# Editing a minibinder against an archaeal inosine-5'-monophosphate dehydrogenase

A phenylalanine projects from a target helix at this site, offering an aromatic surface between the chain's N-terminal loop and a helical patch of isoleucine and leucine. The target is an archaeal inosine-5'-monophosphate dehydrogenase, possibly just one domain of it, and the binder is a 66-residue minibinder. All structures and outcomes here are computed predictions, with no experimental check.

Target sequence: MYRVKTGFTVGDAMTLNPITISPDKTLREAGKIMAKEHVGALLVKEQEKIVGILTEQDIVRKAVAVLGNPANRKIKEIMATELVTTTPEEDIFEAIRIMRDYNIRHLPVLHENKFIGLVTLKDILKIEPDLYEILVENIELREAERKPVK

Starting binder: MTQEEIMVKVLGHQVAHKSRKKNLSSLEAKKEYAEKVLRERIKEQGLTESEQEILYTEFEKAWNKQ

Here is the predicted structure of the unmutated complex.
């Protein structure tokens, strides 16, 4: 956790009311919703509880790449069930760190034990034009520091 | 530049933009409010002298850009 806070929070960046789907639906049905709604992730809901998350990356890596007839497989077969989450009050740089450390692109947002949103790096970069410029400038500097293999 | 220094840059811009949106009577009043917020953040987060220089520099950039 960083010592400094930027003053921008997950709440400033997040998308409210993430789309949900049943774990018993097929990957084809999930893909149709993702395409129609222009979203890269769906929360998986069973009996009024969020039990997982399904991303486009999961479909490609866990189904299309490895399963026969992937479109007819059920969401519960490949969904992520160990959810890493954040809160609306968390600093955006901490959210970025969490997404990097867990190698995830979609971070569910909890408020008082209820899933209220999702946040992505894309959402964070859109908060303010100046934020995008600052991050882009410093991404190139950090990439130069990382080029030596260790 | 450290990650904390990058975050201090962002903080300076955040204070500038948020303070300009305050419902206050003049731009001068908004800037006085902003400078109070900057001092509060410095104290709350224990910013170093180097970090304070970054903070004020980036605040002024963002403030004057509008």
């Amino acid at each position: 956790m960083y010592r400094v806070k930027t003053g921008f929070t997950v709440g400033d960046a997040m998308t409210l009311n993430p789309i949900t789907i049943s774990p018993d639906k097929t990957l084809r049905e999930a893909g149709k919703i993702m395409a129609k709604e222009h979203v890269g992730a769906l929360l998986v809901k069973e009996q009024e509880k969020i039990v997982g998350i399904l991303t486009e990356q999961d479909i490609v890596r866990k189904a299309v790449a490895v399963l026969g007839n992937p479109a007819n497989r059920k969401i519960k077969e490949i969904m992520a069930t160990e959810l890493v989450t954040t809160t609306p009050e968390e600093d955006i740089f901490e959210a970025i760190r969490i997404m990097r450390d867990y190698n995830i692109r979609h971070l569910p947002v909890l408020h008082e034990n209820k899933f209220i949103g999702l946040v992505t790096l894309k959402d964070i970069l859109k908060i303010e034009p100046d934020l995008y410029e600052i991050l882009v400038e410093n991404i190139e500097l950090r990439e130069a520091e990382r080029k030596p293999v260790k | 530049m450290t990650q904390e220094e990058i975050m201090v840059k962002v903080l300076g811009h955040q204070v500038a933009h948020k303070s300009r949106k305050k419902n206050l009577s003049s731009l001068e009043a908004k800037k006085e409010y902003a400078e109070k917020v900057l001092r509060e953040r410095i104290k709350e987060q224990g910013l170093t002298e180097s970090e304070q220089e970054i903070l004020y520099t980036e605040f002024e950039k963002a403030w004057n850009k509008q």

That phenylalanine is Phe93. The binder's first helix runs across it, touching the target's loop from Tyr2 to Phe8 and its helical residues Asp130, Leu131, Ile134 and Asn138. Farther along the binder, Gln45, Gly46 and Glu51 meet the same loop around target Arg3, while binder Lys65 reaches target Asp130.

Each trial edits the binder and is compared with the reference, meaning the best design so far.

## Trial 1: isoleucine 6 to methionine

With isoleucine 6 to methionine, predicted association is disfavored relative to the reference. Ile6, in the first helix, rests against the target's Phe93 and Asn138, whereas the variant cannot be placed reliably. A compact, branched side chain may suit this spot better than a long, flexible one.

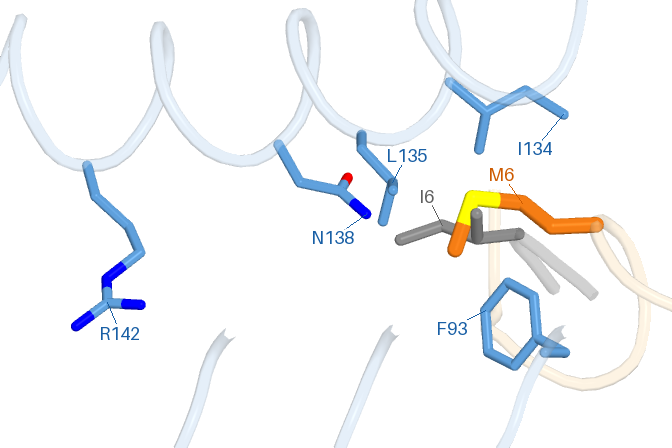
Isoleucine 6 to methionine near target Phe93 and Asn138, with the old side chain gray, the new one orange and target residues blue. Dashes in these pictures mark polar contacts in a single prediction; the description keeps to bonds found in a majority of the models.

## Trial 2: valine 8 to glutamate, valine 10 to isoleucine, glutamine 14 to arginine

Compared with the reference, the binder carrying these first-helix edits shows a large loss of predicted affinity. Val8 touches target Val4, Val10 sits among the target's Thr6, Phe8, Phe93, Leu131 and Ile134, and Gln14 hydrogen-bonds to the target's Gly7 backbone. No dependable pose emerges for the variant. Added charge or crowding could be responsible, but the edits cannot be judged separately.

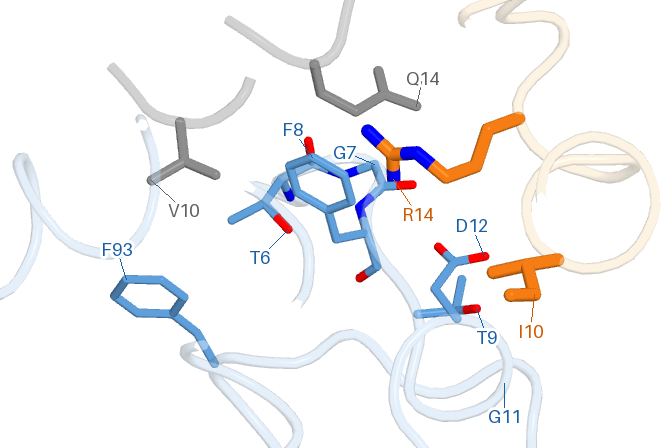
Glutamine 14 to arginine and valine 10 to isoleucine, overlaid on the earlier pose near target Gly7, Phe8 and Phe93.

## Trial 3: glutamine 14 to glutamate

Introduced into the reference, glutamine 14 to glutamate produces a gain in predicted binding. Glutamate still lies against target Gly7 and Phe8 but gives up the hydrogen bond to the Gly7 backbone, which binder Lys18 now makes. Binder His17 also reaches Phe8, and Met7 reaches target Lys5. Plausibly, the carboxylate helps position Lys18, one helical turn away. Glu14 is carried forward.

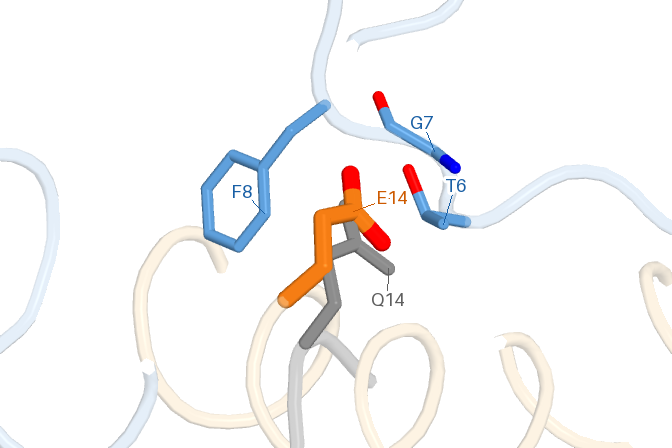
Glutamine 14 to glutamate beside target Thr6, Gly7 and Phe8.

## Trial 4: lysine 18 to isoleucine

For the lysine 18 to isoleucine variant, modelled binding strength shrinks sharply. Besides bonding to the target's Gly7 backbone, Lys18 leans on Phe8 and forms a salt bridge with Asp12. The variant's placement is uncertain. Isoleucine can supply neither polar interaction, which probably accounts for the loss.

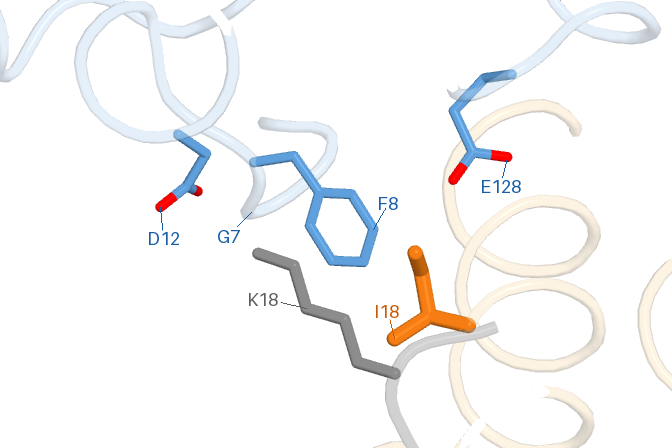
Lysine 18 to isoleucine near target Gly7, Phe8 and Asp12.

## Trial 5: glutamine 45 to arginine

In the glutamine 45 to arginine variant, predicted recognition of the target is far poorer than in the reference. Gln45, in the second helix, lies along target Val4 and Lys5, hydrogen-bonding to the Lys5 backbone and, through its own backbone, to Arg3. The variant has no trustworthy pose. A positive charge may be unwelcome between the target's Arg3 and Lys5.

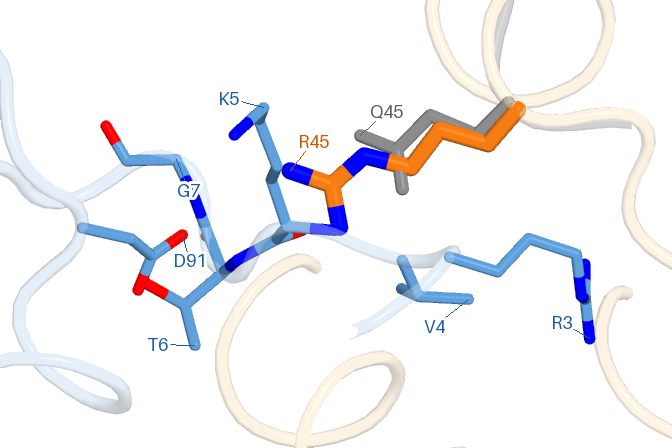
Glutamine 45 to arginine, overlaid on the earlier pose beside target Arg3, Val4 and Lys5.

## Trial 6: glutamine 3 to asparagine

Glutamine 3 to asparagine improves predicted affinity. In the reference, Gln3, near the start of the first helix, touches the target's Tyr2, Phe93 and Arg142 and hydrogen-bonds to Tyr2. Asparagine keeps both aromatic contacts and bonds to Arg142 instead. The shorter amide seems better placed for that arginine, and Asn3 joins Glu14 in the reference.

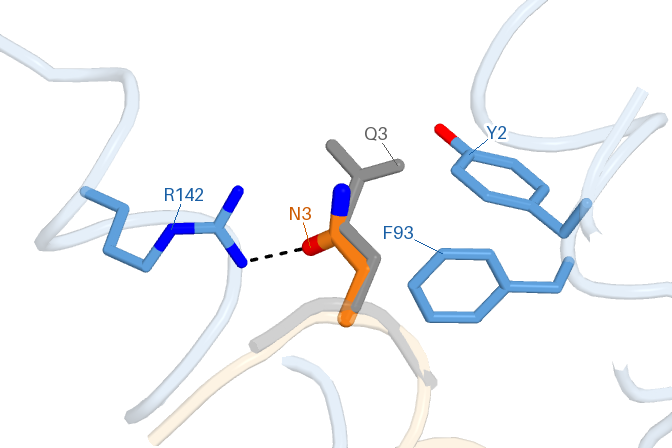
Glutamine 3 to asparagine among target Tyr2, Phe93 and Arg142.

## Trial 7: histidine 17 to phenylalanine

For the binder carrying histidine 17 to phenylalanine, computed association is strongly disfavored. His17, in the first helix, touches both Phe8 and Glu128 of the target, and the variant finds no convincing position. Phenylalanine offers a ring but no polar atoms, perhaps a poor trade beside a carboxylate.

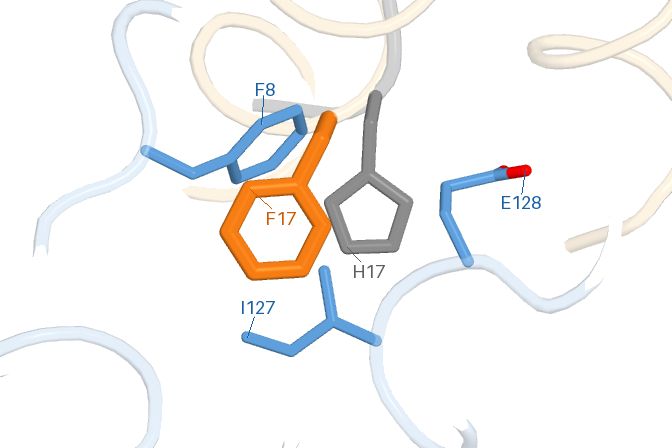
Histidine 17 to phenylalanine near target Phe8, Ile127 and Glu128.

## Trial 8: leucine 11 to methionine

Compared with the reference, leucine 11 to methionine shows a large loss of predicted affinity. Leu11 extends from the first helix to target Thr6, while the variant's pose is unresolved. That contact does not explain why such a mild swap costs so much.

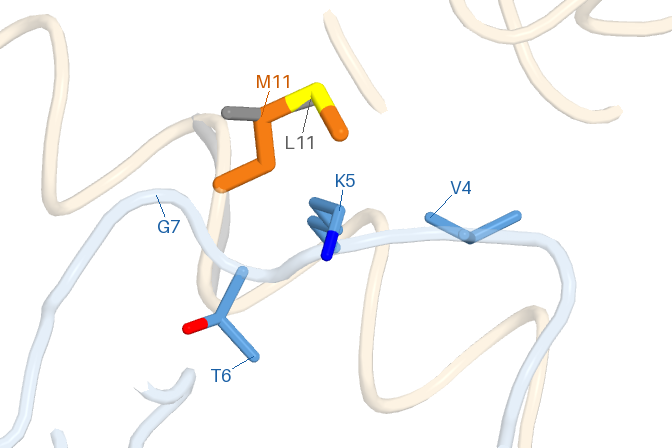
Leucine 11 to methionine, overlaid on the earlier pose near target Lys5, Thr6 and Gly7.

## Trial 9: asparagine 3 to glutamine, glutamate 4 to proline, leucine 11 to lysine

Together, these edits produce a steep loss in predicted binding. In the reference, Asn3 bonds to target Arg142, Glu4 touches Val4 and Leu11 touches Thr6. The variant cannot be docked with confidence. The return to Gln3 undoes an earlier gain, proline may disturb the helix, and lysine adds charge near a basic loop, but their shares are unknown.

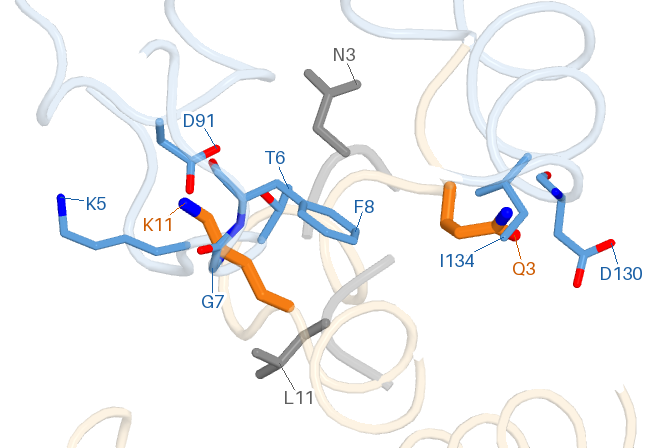
Leucine 11 to lysine and asparagine 3 to glutamine, overlaid on the earlier pose with target Thr6, Phe8 and Ile134.

## Trial 10: lysine 65 to arginine

For the lysine 65 to arginine variant, predicted binding strength persists at about the reference level. Either side chain reaches from the third helix to form a salt bridge with target Asp130, suggesting that charge matters more than shape here. Elsewhere, binder Asn3 gains a bond to target Tyr2 and Val10 loses contact with Leu135. The reference keeps Lys65.

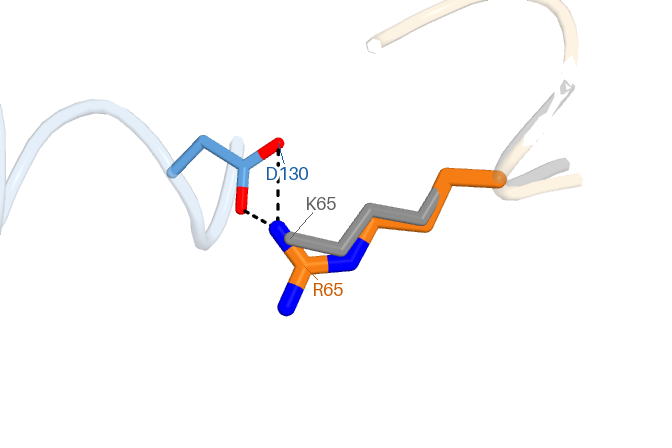
Lysine 65 to arginine beside target Asp130.

## Trial 11: glutamate 14 to lysine

In the glutamate 14 to lysine variant, modelled recognition is much poorer than in the reference. Lysine retains the contacts with target Gly7 and Phe8 and adds a hydrogen bond to the Gly7 backbone. However, binder Lys18 loses its own bond there, and both it and His17 leave Phe8. As with glutamine, a donor at position 14 appears to compete with Lys18, and like charges may worsen matters.

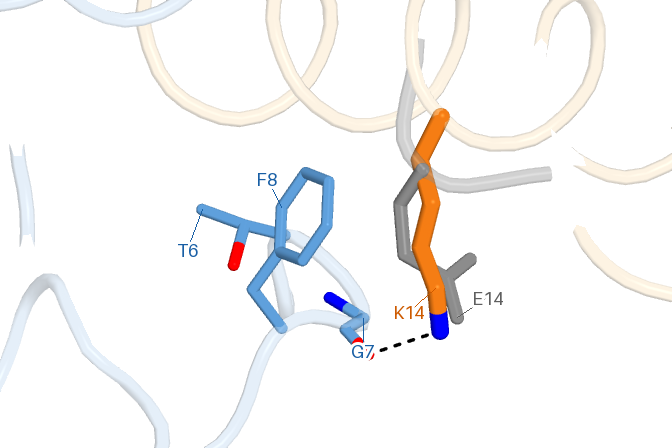
Glutamate 14 to lysine beside target Thr6, Gly7 and Phe8.

## Trial 12: leucine 47 to isoleucine

Leucine 47 to isoleucine greatly weakens predicted affinity. Leu47, in the loop after the second helix, touches target Val4, whereas isoleucine only grazes Arg3. Binder Asn3 gains a bond to Tyr2, but His13 loses its bond to target Asp130 and Lys65 fits less closely there. Branching nearer the backbone may shift how the whole binder sits.

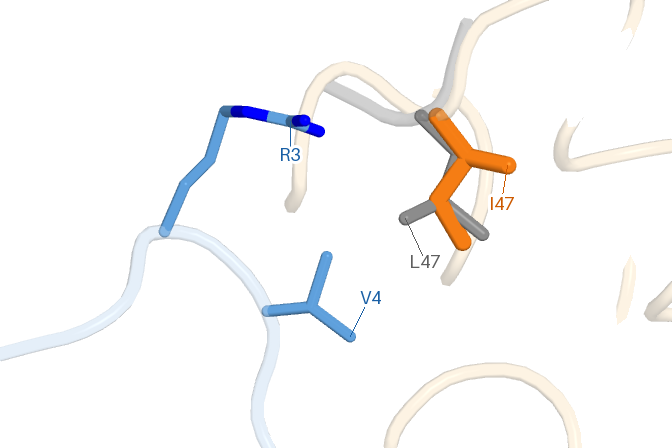
Leucine 47 to isoleucine near target Arg3 and Val4.

## Trial 13: glutamate 4 to tyrosine

With glutamate 4 to tyrosine, predicted association is heavily disfavored relative to the reference. Glu4 lies against target Val4, and the variant yields no reliable arrangement. The ring may be too bulky, or the negative charge may be useful near target Arg3, although no salt bridge is modelled between them.

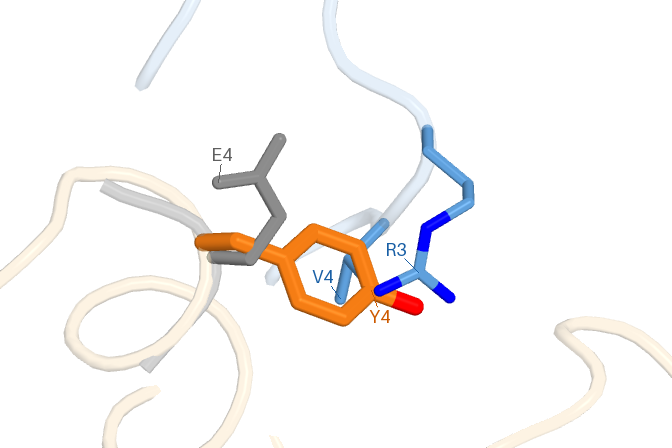
Glutamate 4 to tyrosine, overlaid on the earlier pose beside target Arg3 and Val4.

## Trial 14: asparagine 3 to histidine

The binder carrying asparagine 3 to histidine shows a large loss of computed affinity. Histidine keeps target Tyr2 but loses Phe93 and the bond to Arg142. Binder Ile6 also leaves Phe93, Val10 leaves Leu135, and His13 loses its Asp130 bond, though His17 gains target Ile127. The ring seems to unseat the helix where a small amide fits.

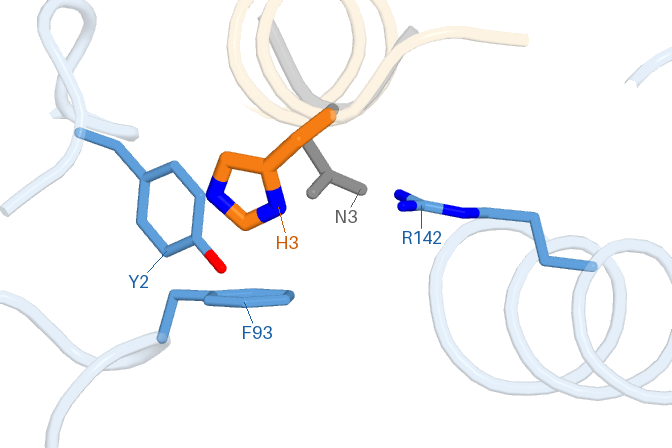
Asparagine 3 to histidine among target Tyr2, Phe93 and Arg142.

## Trial 15: glutamate 4 to asparagine, lysine 9 to tyrosine, leucine 11 to asparagine

Introduced into the reference, these edits produce a major loss in predicted binding. The original first-helix residues touch target Val4, Ile134 and Thr6, respectively, and the variant has no credible pose. Lost charge, added bulk and reduced hydrophobic contact are all possible causes, none tested alone here.

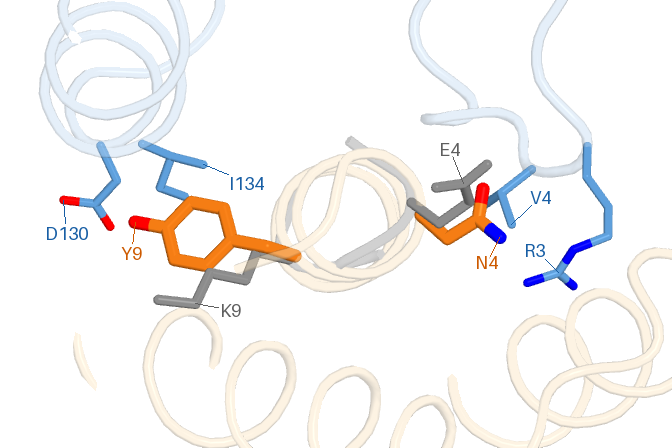
Lysine 9 to tyrosine and glutamate 4 to asparagine, overlaid on the earlier pose near target Ile134 and Val4.

## Trial 16: methionine 7 to isoleucine, lysine 9 to methionine, leucine 11 to methionine

For this variant, predicted binding strength grows. Each residue keeps its predecessor's partners: Ile7 fits among the target's Tyr2, Val4, Lys5, Thr6 and Phe93, Met9 touches Ile134, and Met11 touches Thr6. Binder Val8 and Leu47 lose contact with Val4, and Gln45 lies less closely against Lys5.

A better hydrophobic fit is plausible, but the contacts do not explain the gain, and no edit can take the credit. Met11 fares badly alone in trial 8, so its effect either depends on its neighbors or is outweighed by them. All three edits are carried forward.

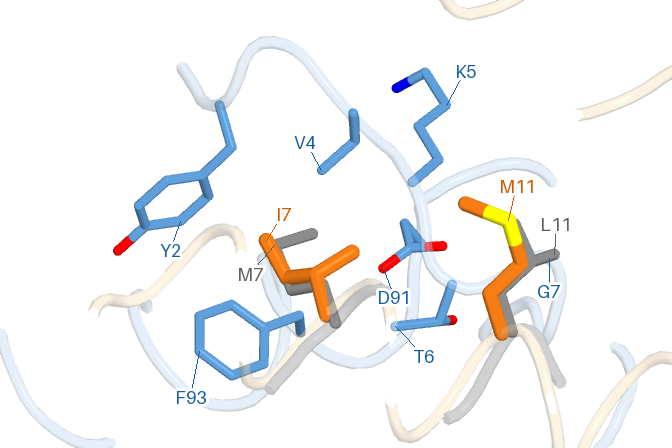
Methionine 7 to isoleucine and leucine 11 to methionine near target Val4, Thr6 and Phe93.

## Trial 17: methionine 1 to proline

In the methionine 1 to proline variant, predicted recognition is poorer than in the reference. The binder's terminal methionine only brushes target Asn138 and Arg142. Proline settles against Asn138 and makes a backbone hydrogen bond to Arg142, while Gln45 regains its closer contact with Lys5. These added contacts leave the loss unexplained.

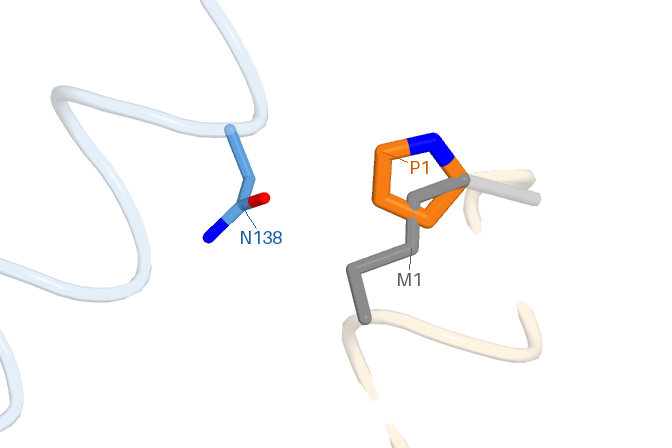
Methionine 1 to proline beside target Asn138.

## Trial 18: isoleucine 7 to alanine

Isoleucine 7 to alanine severely weakens predicted affinity. Alanine still reaches target Val4 and Phe93 but loses Tyr2, Lys5 and Thr6. Binder Asn3 leaves Phe93, Val10 leaves Leu135, and Gly46 loses its backbone bond to Arg3. Contacts gained by Val8, His13 and Gln45 apparently cannot offset an underfilled hydrophobic center.

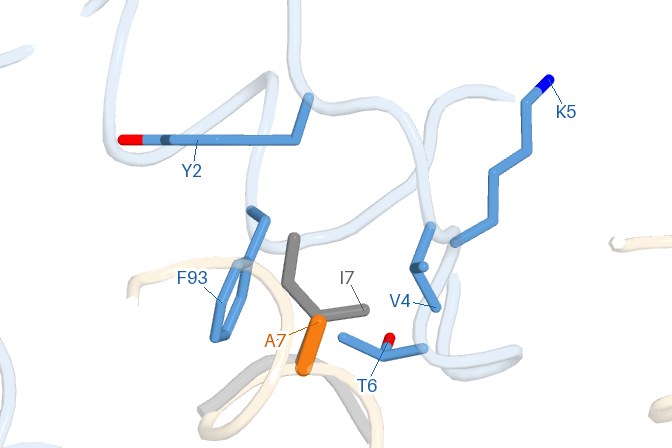
Isoleucine 7 to alanine among target Tyr2, Val4, Lys5, Thr6 and Phe93.

## Trial 19: glutamine 45 to lysine

For glutamine 45 to lysine, modelled association is strongly disfavored relative to the reference. Gln45 touches target Val4 and bonds to Arg3 and the Lys5 backbone, while the variant cannot be positioned reliably. Together with the arginine result, this suggests that the basic loop prefers a neutral amide to a long cation here.

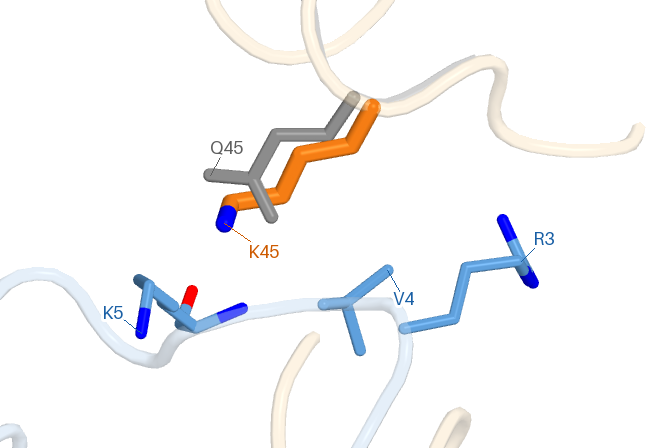
Glutamine 45 to lysine, overlaid on the earlier pose beside target Arg3, Val4 and Lys5.

## The final design

The best design is that of trial 16, carrying Asn3, Ile7, Met9, Met11 and Glu14. Its predicted binding is far better than that of the starting binder, and its interface is modelled with confidence.

Final binder: MTNEEIIVMVMGHEVAHKSRKKNLSSLEAKKEYAEKVLRERIKEQGLTESEQEILYTEFEKAWNKQ

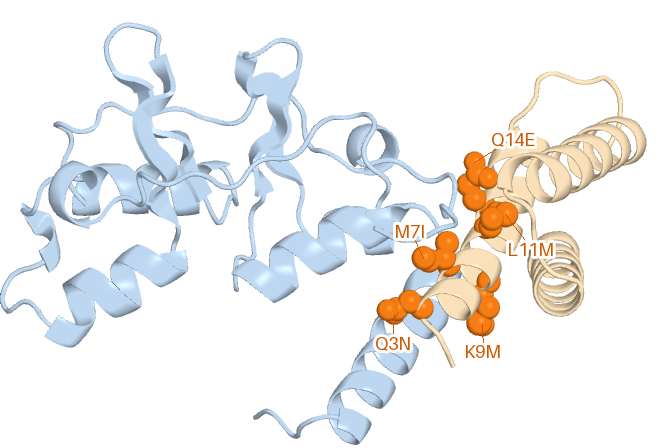
The final complex, with the target pale blue, the binder pale orange and side chains that differ from the start as orange spheres.

## What this target wants from a binder

The predictions favor a helix with a well-filled hydrophobic face. Binder Ile6 and Ile7 cover target Phe93, while Val10 lies against Phe8, Leu131, Ile134 and Leu135. Methionines at 9 and 11 are supported only in combination with Ile7.

Around that face, they favor specific polar partners: a small amide at position 3 for target Arg142, glutamate at 14, histidine at 17, and lysine at 18 for the target's Gly7 backbone and Asp12. Binder Gln45, Gly46 and Glu51 hold the loop around target Arg3, and either lysine or arginine at 65 pairs with Asp130.

The predictions argue against positive charge at 14 or 45, rings at 3 or 4, purely nonpolar replacements at 17 or 18, and shrinking position 7. Even mild swaps at 6, 11 and 47 can be costly, so each needs judging alongside its neighbors.